# Side-chain changes in a nanobody against KmtR

The surface this nanobody covered on the HTH-type transcriptional regulator KmtR was mostly helical. One stretch offered several acidic side chains and a methionine, and another a phenylalanine among basic residues.

Target: MDPMTEAAAPAVAPAASLSHPVEPDQERLDTATETFRMLADPTRLHILWILTRGEADVTALIEQTGGSRTAVSQHLAKLRFTGLVDTRKEGRRVIYRIHDGHLSRLILEGINHADHVVTGEPPHA

Starting nanobody: QLQLVESGGGLVQAGGSMRLSCAASRNVSKPSMGWHRQAPGKQRELVAKIRSDKTGQADSVKGRFTISRDNTKNTVYLQMNSLKVEDTAVYYCAALELEDPKLYWGQGTQVTVSS

Structure prediction before any mutation:
Amino acid sequence: MDPMTEAAAPAVAPAASLSHPVEPDQERLDTATETFRMLADPTRLHILWILTRGEADVTALIEQTGGSRTAVSQHLAKLRFTGLVDTRKEGRRVIYRIHDGHLSRLILEGINHADHVVTGEPPHA
Amino acid sequence: QLQLVESGGGLVQAGGSMRLSCAASRNVSKPSMGWHRQAPGKQRELVAKIRSDKTGQADSVKGRFTISRDNTKNTVYLQMNSLKVEDTAVYYCAALELEDPKLYWGQGTQVTVSS
């Protein structure tokens, strides 16, 4: 293979690009912005945070958020339509979940950031 | 502000095909467009969606239903093939404008699949 001269070079360009962040294109910027817009509601963010802890049906989400069934159901319809949550059926119940680990980490980091702001703690890396 | 009007529903035998149309009152190239359905006694569920030229389908209809869009006619379509009795429902066209997330619904069109 690359003989004695270069054991140091990355094996392939895709691996080297994974070592350095690549500037996002417009499609990725638009997609990320849409995701942030969907997070930009306290009730919807609360629903999403609950779902990072485990799957839930609408009744559990109403109880934990204190929202009305109508409001919670509308937020869930928006979240499902955008693909931020998915569903499965369990008998007559619809169970909501987040299966994208990146989304879960994003939500948790947003809440962690808010906690640092509220407590006044210095930012951490 | 965005009006959606469905058409094309009706009675069809199992194994048959049907095409639903959703006429929008203005351009639909930017919002996410989709079809939902609601059977009696069940919750409304997302069936298919399209944004730009990317589509998605619910597992229950994967391979059988195809969503498409004609932006020159401000119209979204749902082609339904290999229909089953459990596909019987009211089908709603929906649009999600993401800038201040607003979900718009049509009035619905009945699809009845007979065995």

All structures and outcomes here were computed, and none was confirmed by experiment. Positions are numbered sequentially along each chain, with no antibody scheme. Each mutant was made from, and compared with, the best design so far, called the incumbent.

## L to G at position 103

Changing L to G at position 103 in CDR3 was predicted to be very harmful. The leucine had rested against target A77, K78 and F81, and without it the nanobody could not be placed reliably. Losing that hydrophobic cover probably undermined the interface.

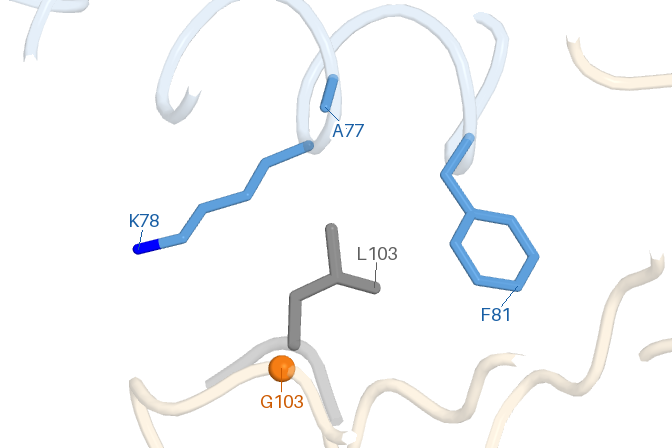
L to G at position 103, overlaid on the earlier pose, with the old side chain gray, the new residue orange and target A77, K78 and F81 blue. Only one of the repeated predictions is pictured each time, with dashes for its possible hydrogen bonds; only those that persist from model to model count as bonds in the text.

## S to R at position 52, L to F at position 98

This mutant, S to R at position 52 in CDR2 plus L to F at position 98 in CDR3, was predicted to bind better and became the incumbent. Where serine had made no lasting contact, arginine hydrogen-bonded to target T31 and formed a salt bridge with E34. Phenylalanine kept leucine's contacts with target E34 and M38 and added T82. Either change could explain the gain, which came despite lost framework contacts with target K89 and V94.

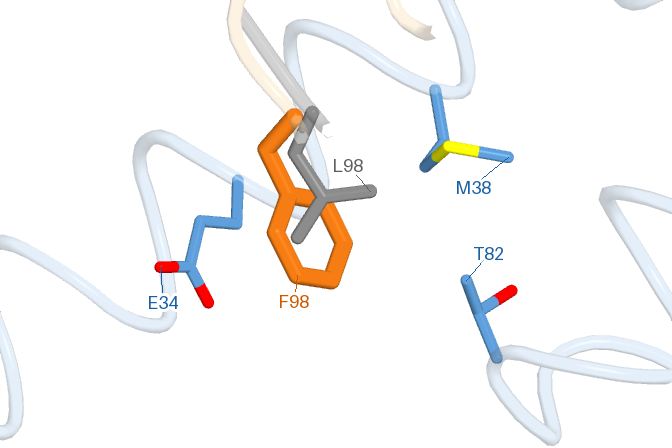
L to F at position 98, with target E34, M38 and T82.

## F to G at position 98

Predicted affinity was lower with F to G at position 98. The ring's packing against target E34, M38 and T82 gave way to a faint contact with R37, and the nanobody shifted. Binder L96 also lost contacts, suggesting that the ring helped seat its neighbors.

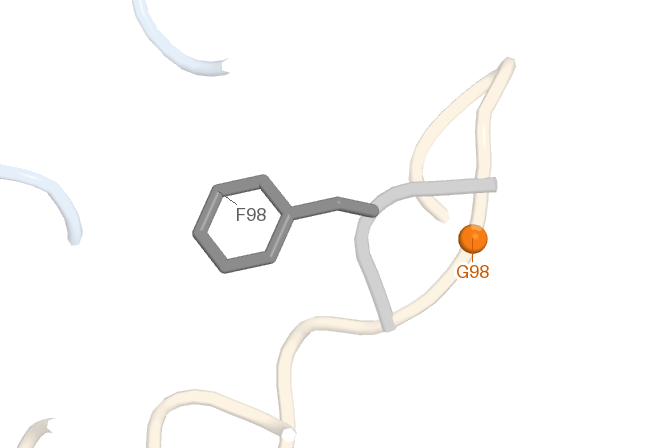
F to G at position 98, with the old binder overlaid on the new pose and no target residue close enough to draw.

## S to L at position 32

S to L at position 32 in CDR1 was predicted to be very helpful and was carried forward. Serine had only grazed target F81, whereas leucine packed against both F81 and T82. Binder K49 also regained a hydrogen bond to the target F81 backbone. The larger, nonpolar side chain probably buried that ring more completely.

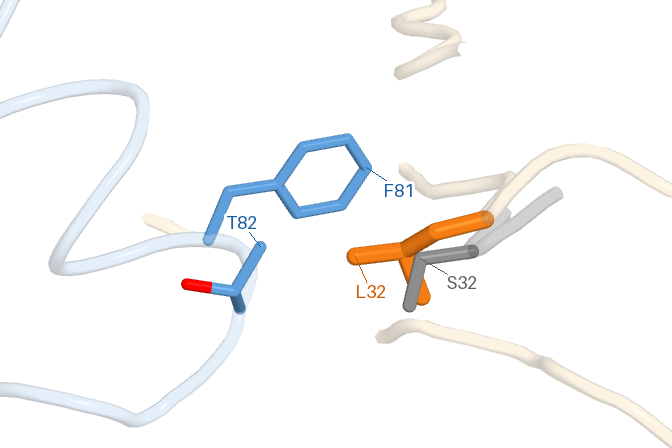
S to L at position 32, with target F81 and T82.

## L to Y at position 103

With L to Y at position 103, the nanobody was predicted to bind worse. Tyrosine still met target A77, K78 and F81, but binder A94 lost target F81, and binder R52 lost a salt bridge to target D30. The bulkier ring may have disturbed the surrounding fit.

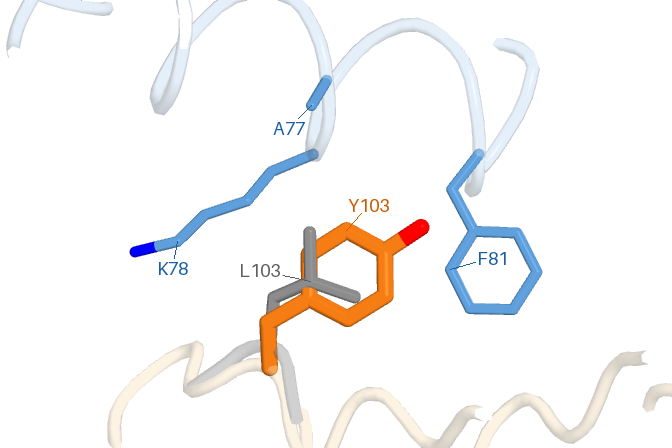
L to Y at position 103, with target A77, K78 and F81.

## K to R at position 54, E to G at position 99, L to M at position 103

Combining K to R at position 54 in CDR2 with E to G at position 99 and L to M at position 103 was predicted to be harmful. Arginine preserved the salt bridge to target E27, position 99 still only brushed target R37, and methionine held target K78 and F81 but lost A77. These small differences did not identify a cause.

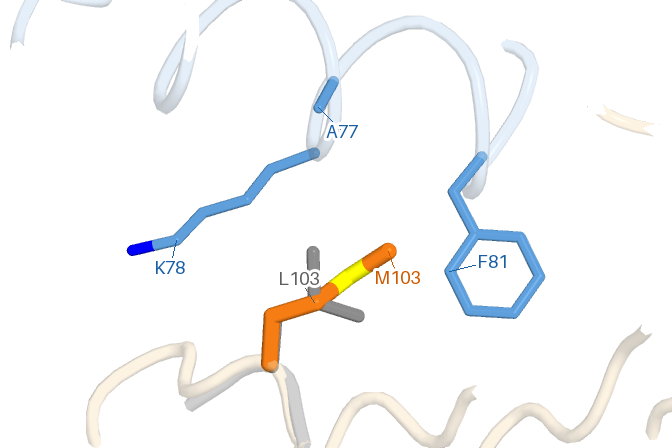
L to M at position 103, with target A77, K78 and F81 and the old binder overlaid on the new pose.

## Q to Y at position 57

Q to Y at position 57 in CDR2 was predicted to be harmless but no improvement, so the incumbent stayed. Neither side chain engaged the target consistently. The bridge from binder R52 to target D30 disappeared without evident cost.

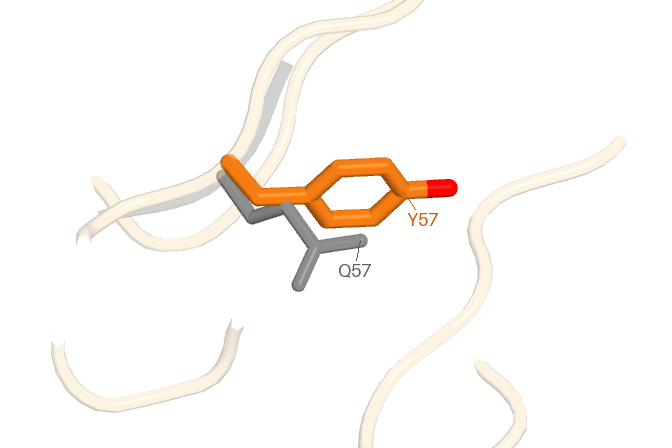
Q to Y at position 57, with no target residue near enough to show.

## L to M at position 103

On its own, L to M at position 103 left predicted affinity about the same and was not kept. Methionine, flexible and similarly hydrophobic, retained target K78 and F81. Losing target A77 therefore seemed insufficient to explain the earlier triple mutant.

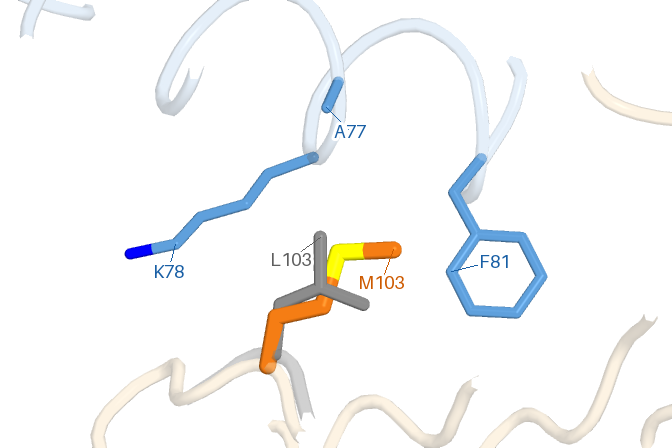
L to M at position 103, with target A77, K78 and F81.

## G to F at position 34, P to W at position 101

The mutant pairing G to F at position 34 in CDR1 with P to W at position 101 in CDR3 was predicted to bind far worse. Phenylalanine pressed on target F81, which glycine had hardly reached. Tryptophan kept proline's contacts with target M38 and R44 and added packing on K78 and T82. However, the nanobody moved, and its K49 and A94 no longer packed against target F81, suggesting overcrowding.

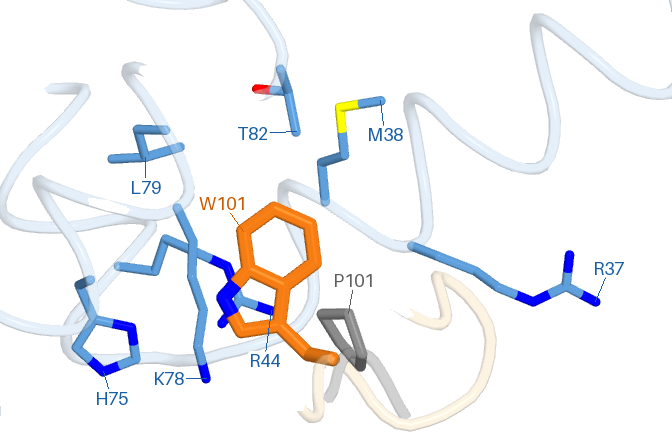
P to W at position 101, with target R37, M38, R44, H75, K78, L79 and T82.

## G to V at position 34, K to L at position 49, L to W at position 96

Together, G to V at position 34, K to L at position 49 in CDR2 and L to W at position 96 in CDR3 were predicted to be very harmful. All three original residues had bordered target F81, with the leucine also touching M38, K78 and T82. No reliable placement emerged. Crowding or loss of the lysine's hydrogen bond could have been responsible.

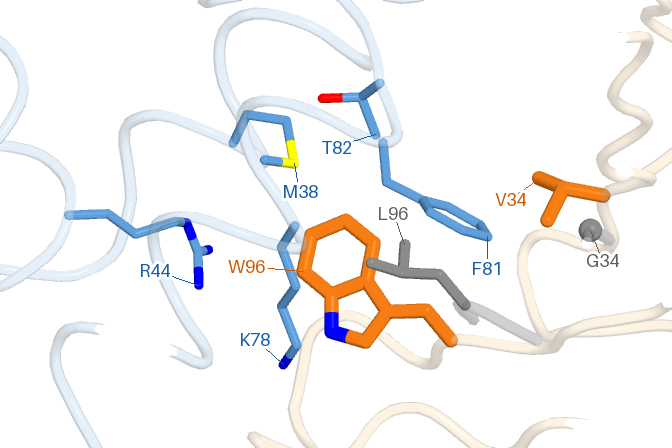
L to W at position 96 and G to V at position 34, with target M38, R44, K78, F81 and T82.

## K to R at position 54

K to R at position 54 alone was predicted to be harmless, and the incumbent remained. Both positive side chains paired with target E27. By elimination, the earlier triple mutant containing this change probably suffered from glycine at position 99, perhaps through a looser loop, or from the combination.

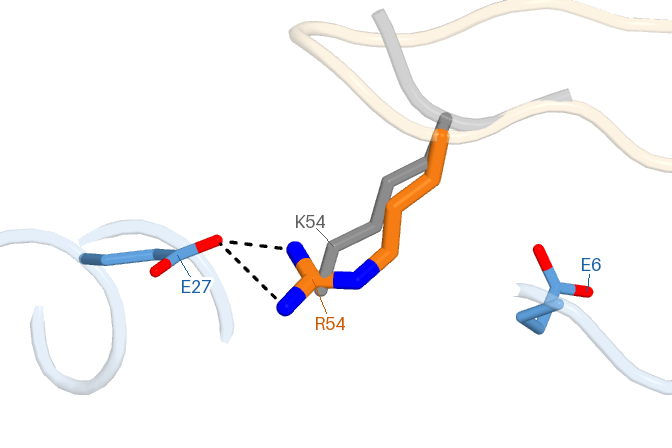
K to R at position 54, with target E6 and E27.

## L to F at position 32, R to N at position 51, F to Y at position 98

Predicted affinity was far lower after L to F at position 32, R to N at position 51 in CDR2 and F to Y at position 98. Both new rings kept their predecessors' partners, but the short, neutral asparagine lost the salt bridge to target E34. Binder K49 also lost its hydrogen bond. The missing charge was a plausible cause, though it was not isolated.

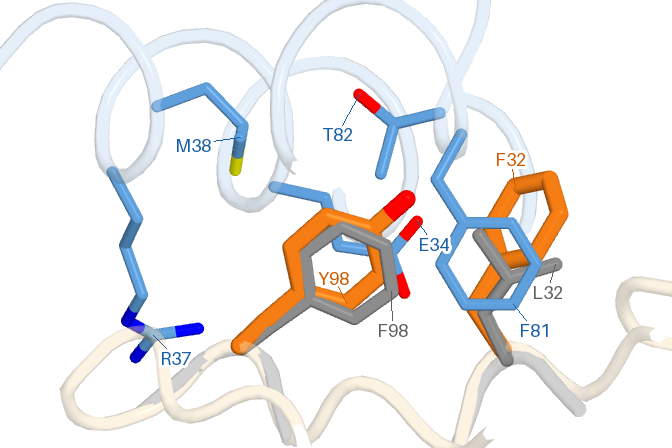
F to Y at position 98 and L to F at position 32, with target E34, R37, M38, F81 and T82.

## M to T at position 33, R to Y at position 51, F to L at position 98

A mutant carrying M to T at position 33 in CDR1, R to Y at position 51 and F to L at position 98 was predicted to bind worse. Position 33 stayed at the fringe of target F81. Tyrosine replaced the salt bridge to target E34 with a hydrogen bond and packing, while leucine lost target M38 and T82. Either loss might have mattered.

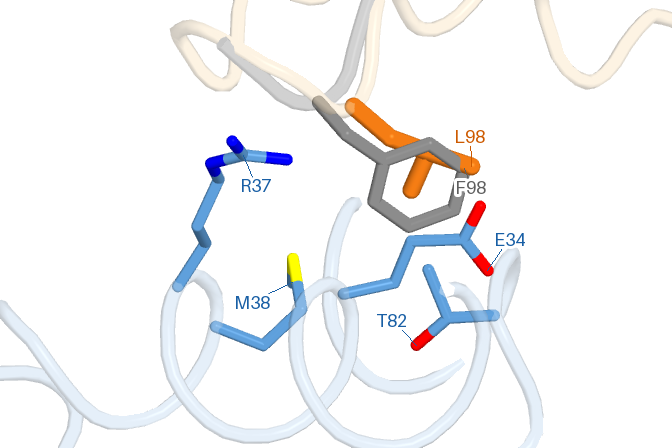
F to L at position 98, with target E34, R37, M38 and T82.

## R to K at position 52

R to K at position 52 left predicted affinity essentially unchanged and was not adopted. Arginine had bridged to target D30 and E34 and hydrogen-bonded to T31, while lysine held none of them steadily. Those bonds apparently added little, although the retained positive charge may have suited this acidic patch.

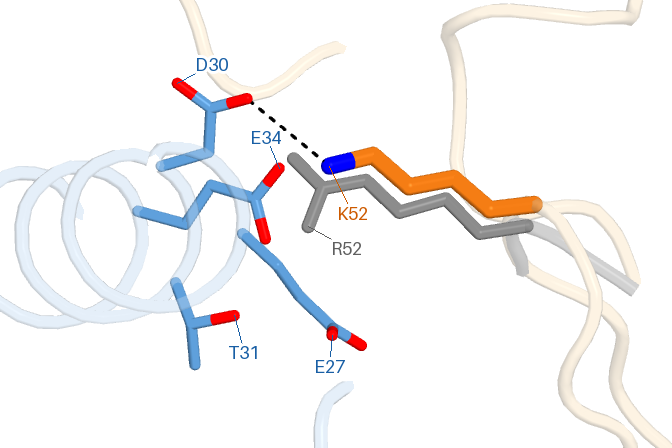
R to K at position 52, with target E27, D30, T31 and E34.

## F to V at position 98

F to V at position 98 was predicted to be harmful. Valine touched target E34 but missed M38 and T82, and new contacts between binder E99 and target R37 did not compensate. As with glycine, the residue seemed too small for the site.

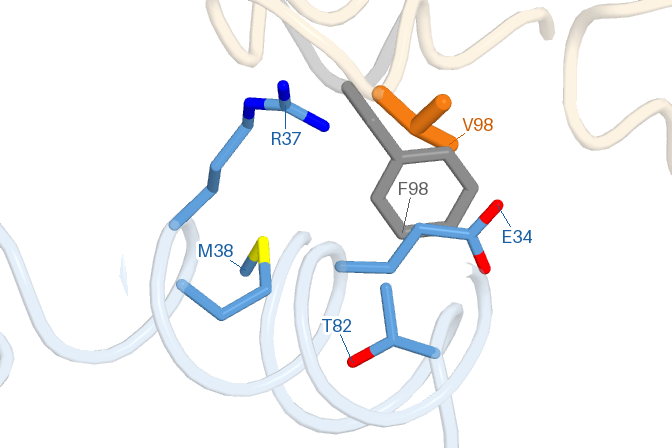
F to V at position 98, with target E34, R37, M38 and T82.

## G to A at position 56, Q to Y at position 57, P to V at position 101

With G to A at position 56, Q to Y at position 57 and P to V at position 101, predicted affinity was higher, and all three were kept. Neither CDR2 position, 56 or 57, had lasting target contacts before or after. Valine preserved proline's packing on target M38 and R44 and the backbone hydrogen bond to K78, and added R37. That contact may have helped, but indirect effects from CDR2 could not be excluded.

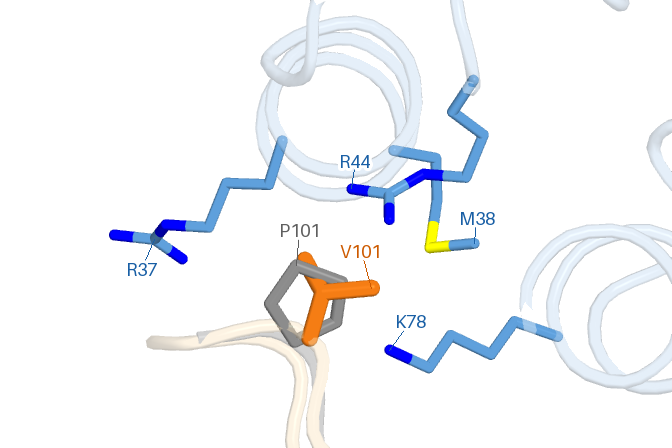
P to V at position 101, with target R37, M38, R44 and K78.

## The resulting design and what KmtR favored

That last mutant was the best overall. It differed from the start in carrying L32, R52, A56, Y57, F98 and V101, and was predicted to bind far better, with a confidently modelled interface.

Final nanobody: QLQLVESGGGLVQAGGSMRLSCAASRNVSKPLMGWHRQAPGKQRELVAKIRRDKTAYADSVKGRFTISRDNTKNTVYLQMNSLKVEDTAVYYCAALEFEDVKLYWGQGTQVTVSS

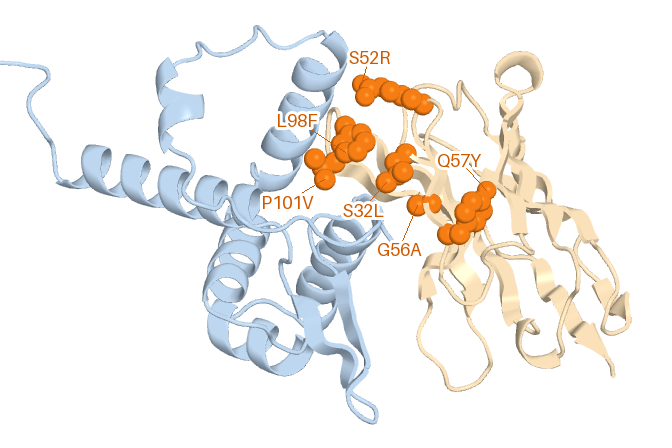
The final complex, with the target pale blue, the binder pale orange and side chains that differ from the start as orange spheres.

The predictions favored a snug, largely nonpolar enclosure of target F81, formed by binder L32, H36, L46, A94, L96 and L103, with binder K49 hydrogen-bonding to its backbone. Leucine at position 32 gave the clearest single gain, and position 103 accepted leucine or methionine. Around target M38, the preferred design had phenylalanine at position 98 and valine at 101. Positive residues at binder positions 51, 52 and 54 faced the acidic helix, with lysine or arginine tolerated at the latter two.

The predictions disfavored shrinking position 98 and putting glycine or tyrosine at 103. They also went against replacing binder R51 or adding bulk at positions 34, 96 and 101, although that evidence came only from combined changes.